The target was the GIY-YIG domain of UvrABC system protein C from Zymomonas mobilis subsp. mobilis: LRPGVYRMYDSKGNILYVGKARALRNRVANYTQISGLSRRIQRMVSQTRSMTIVTTVTESEALLLEAQLIKRYRPPYNI

The starting binder was a 113-residue nanobody, numbered here sequentially along the chain: DVQLQASGGGSVQAGGSLRLSCVASQNIASIKEMGWYRQVPGSQRERVALIAKIIIILAGSVEGRFTISRDNAKNSIYLQMNNLKPEDSAVYYCRAYNGKDYWGQGTQVTVSS

Predicted structure:
Amino acid sequence: LRPGVYRMYDSKGNILYVGKARALRNRVANYTQISGLSRRIQRMVSQTRSMTIVTTVTESEALLLEAQLIKRYRPPYNI
Amino acid sequence: DVQLQASGGGSVQAGGSLRLSCVASQNIASIKEMGWYRQVPGSQRERVALIAKIIIILAGSVEGRFTISRDNAKNSIYLQMNNLKPEDSAVYYCRAYNGKDYWGQGTQVTVSS
């Protein structure tokens, strides 16, 4: 994947989680093994109904965007 | 073959809004990917927005300003473009992918400062 940021949404359009797009490939692999995930992560995955990816030119831009979105929306599954 | 009809382009002042529509000749529920690309003369087409099942991909330059949506009942996708900037001026093409690429004829968007 190109550099960028993704957002996971529930069925009501609330943002559940914000992450960097390059991490998404590893996380998809982990999410296919539901029994190995913490109960918190399992709850997040079960609520997810859509995902938006925003691509950036550089990883530095993605890092900045991720931080801005986490600060703005305080998604429940980001620490 | 999928035929795509794009509409909704036009001229608008910077800061304005436009809504592009793309109607497909087939049931879009079976189409793997649909989206919008744009091209200025002398440049390659660039992806603006793509929708595939539950995933949406947006170019960073349009984040927070453009929204792609799908209406399966009307066999259509839409691009809502807000807070338009002169650099958004381009021909916008609707694309569908279902093993092959299908392209609409394009609709011109011109944003004046």
């Amino acid at each position: 994947l190109r550099p960028g940021v993704y957002r996971m949404y529930d069925s009501k359009g609330n943002i559940l989680y914000v992450g960097k797009a390059r991490a998404l490939r590893n996380r998809v692999a982990n999410y296919t093994q539901i029994s190995g995930l913490s109960r918190r992560i399992q709850r997040m995955v079960s609520q997810t109904r859509s995902m938006t990816i925003v691509t950036t030119v550089t990883e530095s831009e993605a890092l900045l965007l991720e931080a801005q979105l986490i600060k703005r929306y305080r998604p429940p599954y980001n620490i | 073959d999928v035929q795509l009809q794009a509409s909704g382009g036009g001229s608008v002042q910077a800061g304005g809004s436009l809504r592009l529509s793309c109607v497909a000749s087939q049931n879009i529920a079976s189409i793997k990917e649909m989206g919008w690309y744009r091209q200025v003369p002398g440049s390659q087409r660039e992806r603006v927005a793509l929708i595939a099942k539950i995933i949406i991909i947006l170019a960073g330059s349009v984040e927070g300003r453009f929204t792609i949506s799908r209406d399966n009942a009307k066999n259509s996708i839409y691009l809502q473009m807000n807070n338009l900037k002169p650099e958004d001026s381009a021909v916008y093409y609707c694309r569908a992918y279902n093993g092959k690429d299908y392209w609409g004829q394009g609709t011109q968007v011109t944003v004046s400062s």

The site centred on a target strand running from R49 to T55. The binder's CDR2 lay alongside it, with I54, I56, L58 and the nearby framework residue G60 forming backbone hydrogen bonds to target M51, I53 and T55. Also in the framework, E63 formed a salt bridge with target R7 and rested against target V54, while R47 sat near the like-charged target R2.

All structures and binding effects here were computed, so experiments might show something different. Each round added substitutions to the template, meaning the best design so far, and was compared with it.

## Round 1: I56→W/I57→R

With I56→W/I57→R in CDR2, predicted affinity was far lower. Binder I56 had lain against target T52 and binder I57 against target I53, but the variant could not be placed reliably. A bulky tryptophan may have disrupted the close pairing of the backbones, although neither substitution was tested alone. The starting design remained the template.

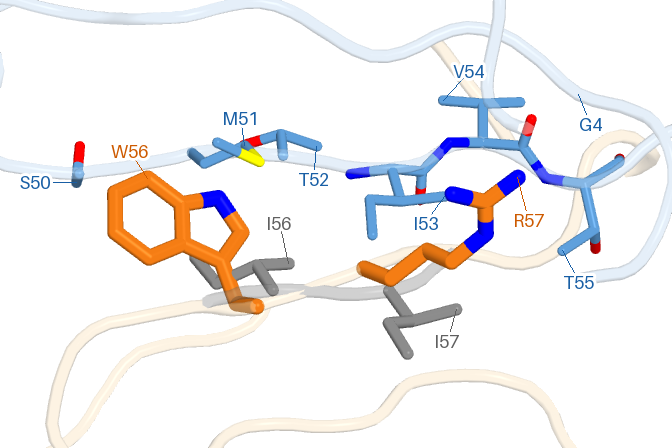
I56→W/I57→R is overlaid on the template's pose near target M51, T52 and I53, with old side chains gray, new ones orange and target residues blue. Throughout, dashed lines are the polar contacts of just the one model drawn; some don't hold up in repeat predictions, and the text doesn't count them.

## Round 2: A29→E/D101→A

The pair A29→E/D101→A, in CDR1 and CDR3 respectively, left predicted affinity about the same. Neither position touched the target consistently before or after, which probably explains why altering their charges mattered little. The template was kept.

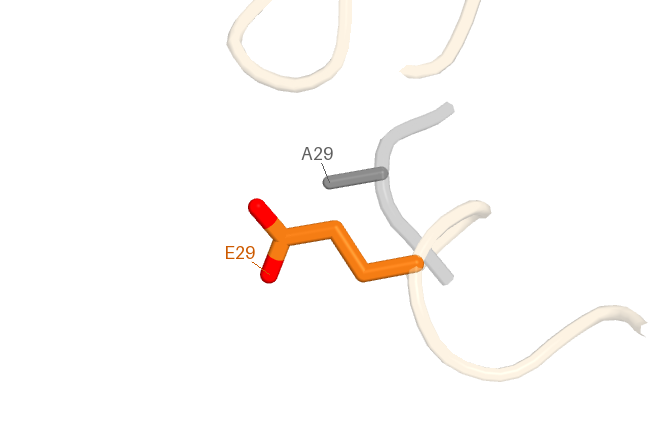
A29→E is shown with no target residue close enough to draw.

## Round 3: I55→L/A59→S

Predicted affinity was lower after I55→L/A59→S in CDR2. Binder I55 had only grazed target M51 and I53, as A59 had target V54 and T55. Such light contacts do not explain why the variant lacked a dependable binding mode. Both substitutions were dropped.

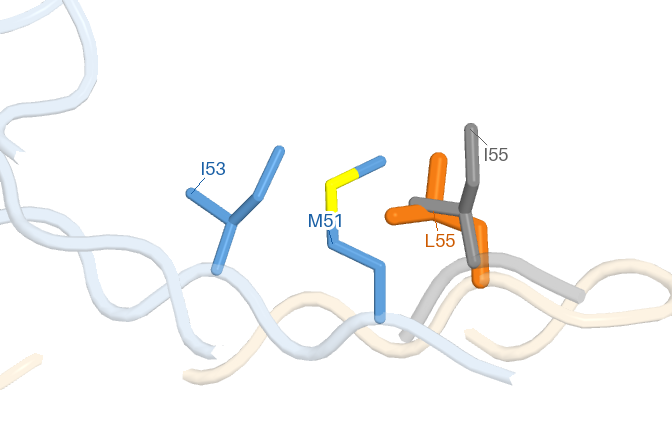
I55→L appears beside target M51 and I53.

## Round 4: I57→R/Y97→K

Combining I57→R/Y97→K, in CDR2 and CDR3, gave higher predicted affinity. Binder R57 leaned on target I53 as the isoleucine had, and binder I55 now settled against I53 too. Position 97 made no lasting contact in either form.

Arginine's long hydrocarbon stem can cover a nonpolar surface while its charged tip stays in water, which may have suited this spot. Its contribution could not be separated from that of K97, and both entered the new template.

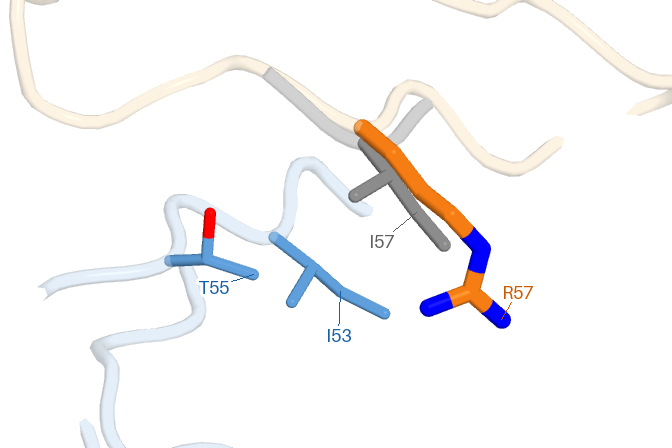
I57→R is shown with target I53 and T55.

## Round 5: I55→M/A59→S

The CDR2 substitutions I55→M/A59→S lowered predicted affinity. The methionine reached target M51 as well as I53, and S59 still only skimmed target V54 and T55, but binder I54 lost its contact with target S50. Extra packing at one position may have come at a neighbour's expense. The template stood.

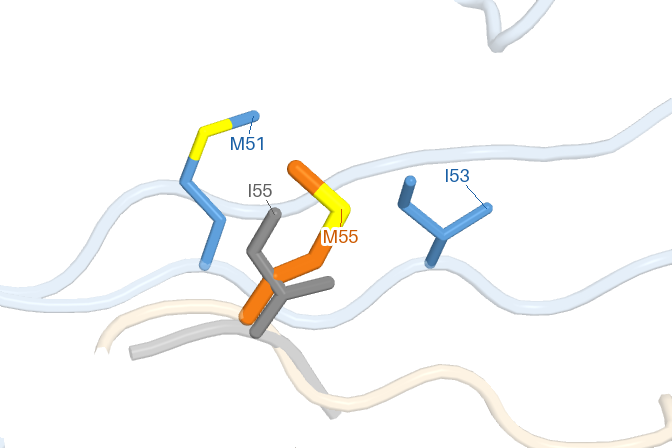
I55→M is drawn next to target M51 and I53.

## Round 6: I55→W/I56→Y/L58→I

For I55→W/I56→Y/L58→I, predicted affinity was much lower. In the template, these CDR2 side chains covered target T52, I53 and V54, while the backbones of I56 and L58 bonded to the strand. No credible complex emerged for the variant, perhaps because two large aromatic rings crowded the pairing. It was set aside.

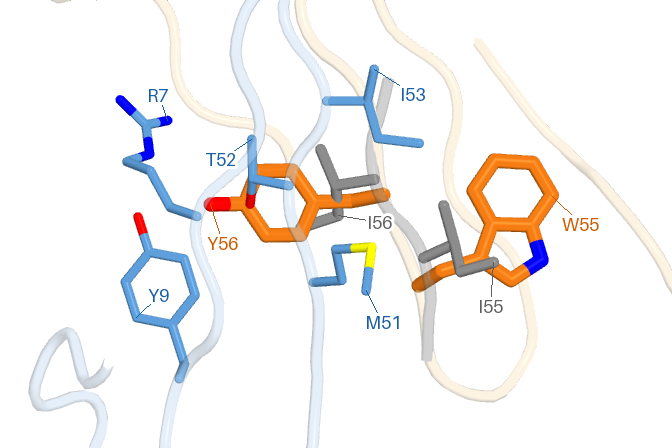
I55→W/I56→Y is laid onto the template's pose among target R7, Y9, M51, T52 and I53.

## Round 7: I54→L/I56→T/L58→T

Predicted affinity fell steeply with I54→L/I56→T/L58→T. Binder I54 had rested on target R49 and S50, I56 on target T52, and L58 on target T52 and V54. The variant's placement was uncertain, so the loss could not be traced to any one residue. Reshaping position 54 and shortening position 58 were both possible causes. The template did not change.

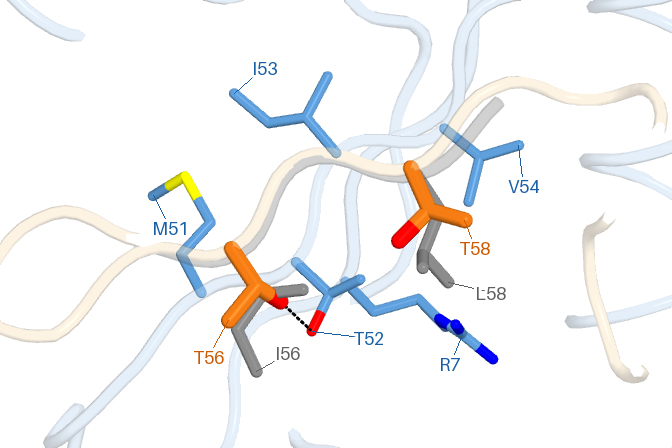
I56→T/L58→T is shown with target R7 and M51 through V54.

## Round 8: I55→F/R57→N/L58→S

The set I55→F/R57→N/L58→S made predicted affinity far lower. Binder I55 and R57 had both contacted target I53, with L58 lying over target T52 and V54, and the variant found no well-defined position. Asparagine and serine are short and polar, so they may have offered too little surface for this packing. Nothing was carried forward.

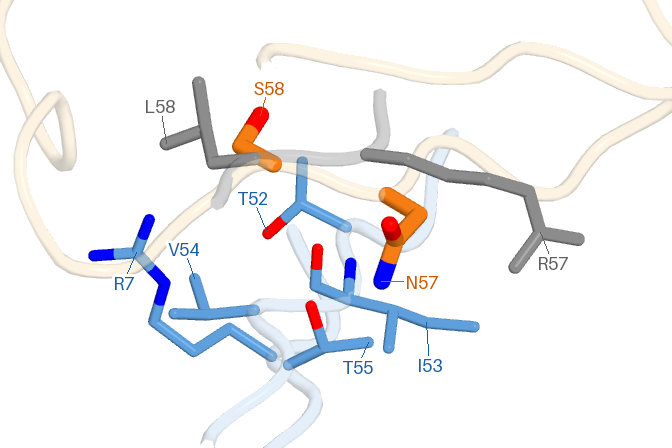
R57→N/L58→S appears alongside target R7 and T52 through T55.

## Round 9: I54→T/I55→V/L58→F

After I54→T/I55→V/L58→F, predicted affinity was much lower. The original side chains had touched target R49, S50 and T52 through V54, whereas the new ones could not be located with confidence. Two side chains shrank and one became a rigid ring, and either kind of change could have spoiled the fit. The template was retained.

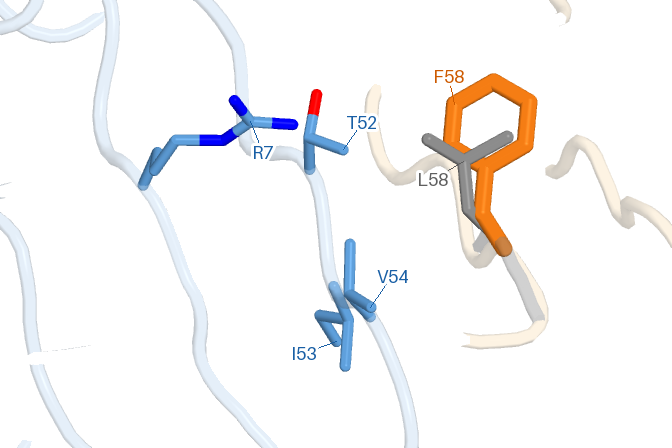
L58→F is drawn with target R7, T52, I53 and V54.

## Round 10: I56→L/L58→F

A large drop in predicted affinity followed I56→L/L58→F. Both binder positions had bonded to the target backbone and touched target T52, and the variant had no trustworthy pose. Since both replacements were still hydrophobic, shape probably mattered here: leucine lacks isoleucine's strand-favoring branch at the β-carbon, and phenylalanine is larger than leucine. Neither was kept.

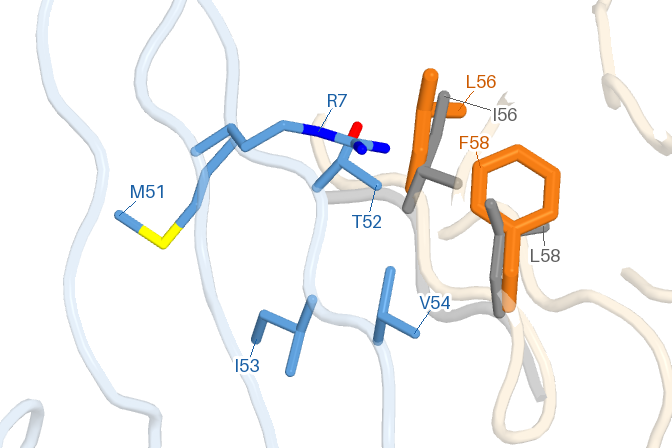
I56→L/L58→F is superimposed on the template's pose beside target R7 and M51 through V54.

## Round 11: I56→V/R57→Y

Predicted affinity came out lower for I56→V/R57→Y. Binder V56 preserved the backbone bonds to target M51 and I53 and the contact with T52, and Y57 still lay against target I53. Binder L58, however, no longer rested on target V54, hinting that the cost arose next door. The template stayed in place.

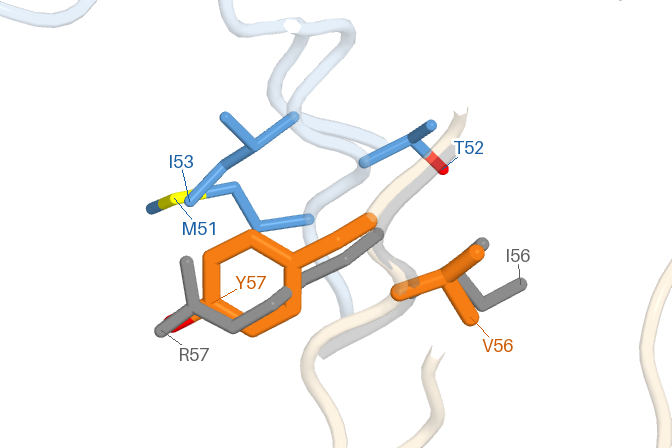
I56→V/R57→Y is shown near target M51, T52 and I53.

## Round 12: I54→L/A59→G

With I54→L/A59→G, predicted affinity was far lower. Binder I54 had covered target R49 and S50 and bonded to the backbone of M51, while A59 had hardly met the target. The variant could not be positioned reliably. Losing β-branching and adding a flexible glycine may both have loosened the CDR2 strand, and the pair was discarded.

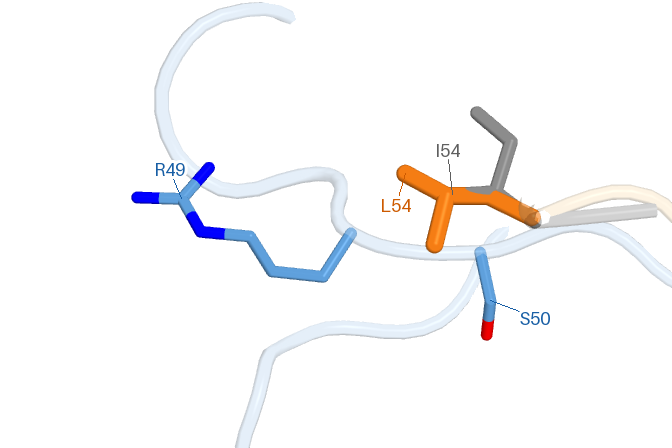
I54→L appears with target R49 and S50.

## Round 13: I54→H/I56→T

Predicted affinity was higher with I54→H/I56→T. Binder H54 exchanged packing against target R49 and S50 for a hydrogen bond to the R49 backbone. Binder T56 likewise hydrogen-bonded to target T52, which isoleucine had simply leaned on. Both kept their backbone pairing.

This part of the target offered polar partners, and the new side chains plausibly made better use of them, with threonine also retaining β-branching. I56→T had been part of the steep loss in round 7, which shows why a combined result cannot condemn each of its members. This variant became the template.

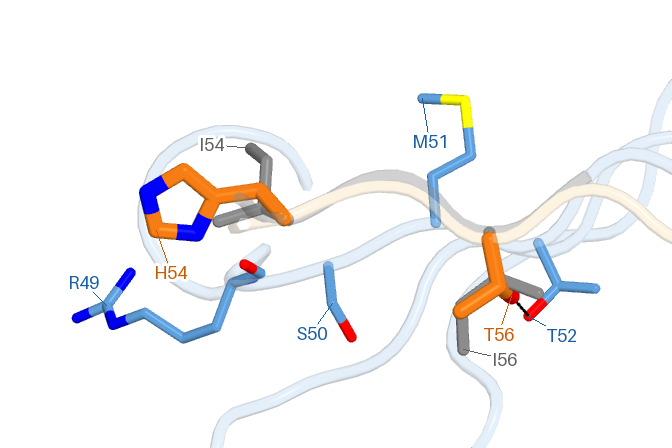
I54→H/I56→T is drawn with target R49, S50, M51 and T52.

## Round 14: I55→L/R57→K/A59→D

The combination I55→L/R57→K/A59→D left predicted affinity essentially unchanged. Binder L55 touched target M51 in addition to I53, K57 took over arginine's contact with I53, and D59 only brushed target V54 and T55. Binder L58 lost its packing against target T52, so small gains and losses may have cancelled. The round 13 template was kept.

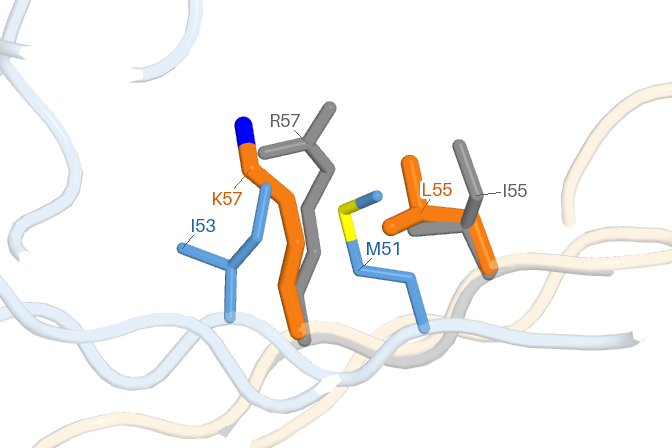
I55→L/R57→K is shown beside target M51 and I53.

## Round 15: R57→S/A59→L

Much lower predicted affinity resulted from R57→S/A59→L. Where arginine had lain against target I53, serine scarcely reached I53 or T55. Leucine at binder position 59 added no real contact, and L58 came away from target T52. Position 57 may need a side chain large enough to cover I53, though L59 could share the blame. Neither substitution was adopted.

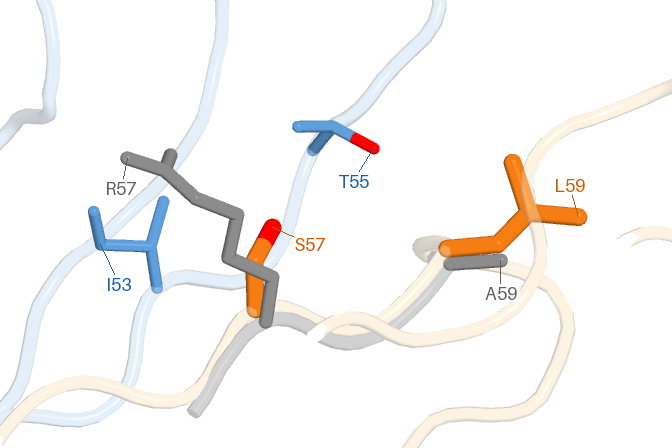
R57→S/A59→L appears near target I53 and T55.

## Round 16: A52→S/A59→D/D101→S

For A52→S/A59→D/D101→S, spanning CDR2 and CDR3, predicted affinity was higher. Binder positions 52 and 101 had no steady contact before or after, and position 59 stayed at the fringe of target V54 and T55. Elsewhere, binder E63 gained packing against L65 in a target helix, while L58 lost it against target T52. These contacts do not clearly explain the gain, which may have been indirect. All three substitutions were carried forward.

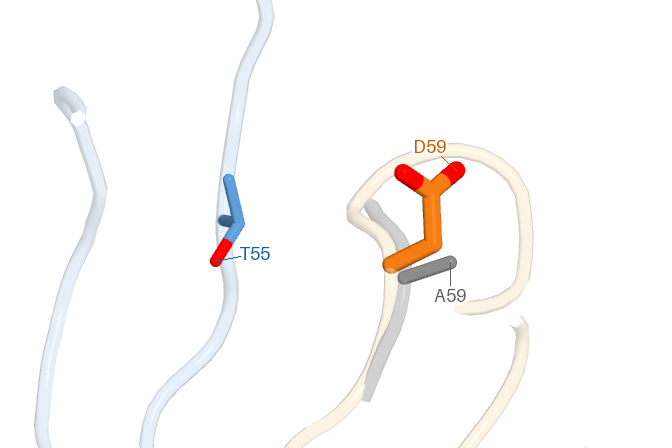
A59→D is shown next to target T55.

## The resulting design

The best design overall came from round 16 and carried A52→S/I54→H/I56→T/I57→R/A59→D/Y97→K/D101→S. Its predicted affinity was far higher than that of the start, and its interface was modelled with moderate confidence.

Its sequence was: DVQLQASGGGSVQAGGSLRLSCVASQNIASIKEMGWYRQVPGSQRERVALISKHITRLDGSVEGRFTISRDNAKNSIYLQMNNLKPEDSAVYYCRAKNGKSYWGQGTQVTVSS

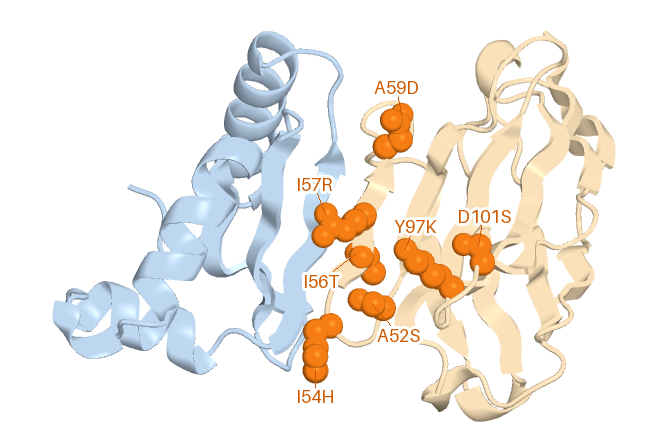
The whole final complex is shown with the target pale blue, the binder pale orange and side chains that differ from the start as orange spheres.

The predictions favored a binder that paired with the target strand through the backbones of positions 54, 56, 58 and 60, supported by a salt bridge from E63 to target R7. They favored histidine at 54 together with threonine at 56, hydrogen-bonding to target R49 and T52. Target I53 was best covered by an aliphatic residue at binder position 55 and a long-stemmed arginine or lysine at 57. Leucine was best left at 58, while 59 accepted alanine or aspartate.

Lower predicted affinity accompanied every variant with an aromatic residue at binder positions 55 to 58, a short polar residue at 57, a replacement for L58, or leucine or threonine at 54. Because substitutions always came in groups, these are patterns to avoid rather than proven effects of single residues.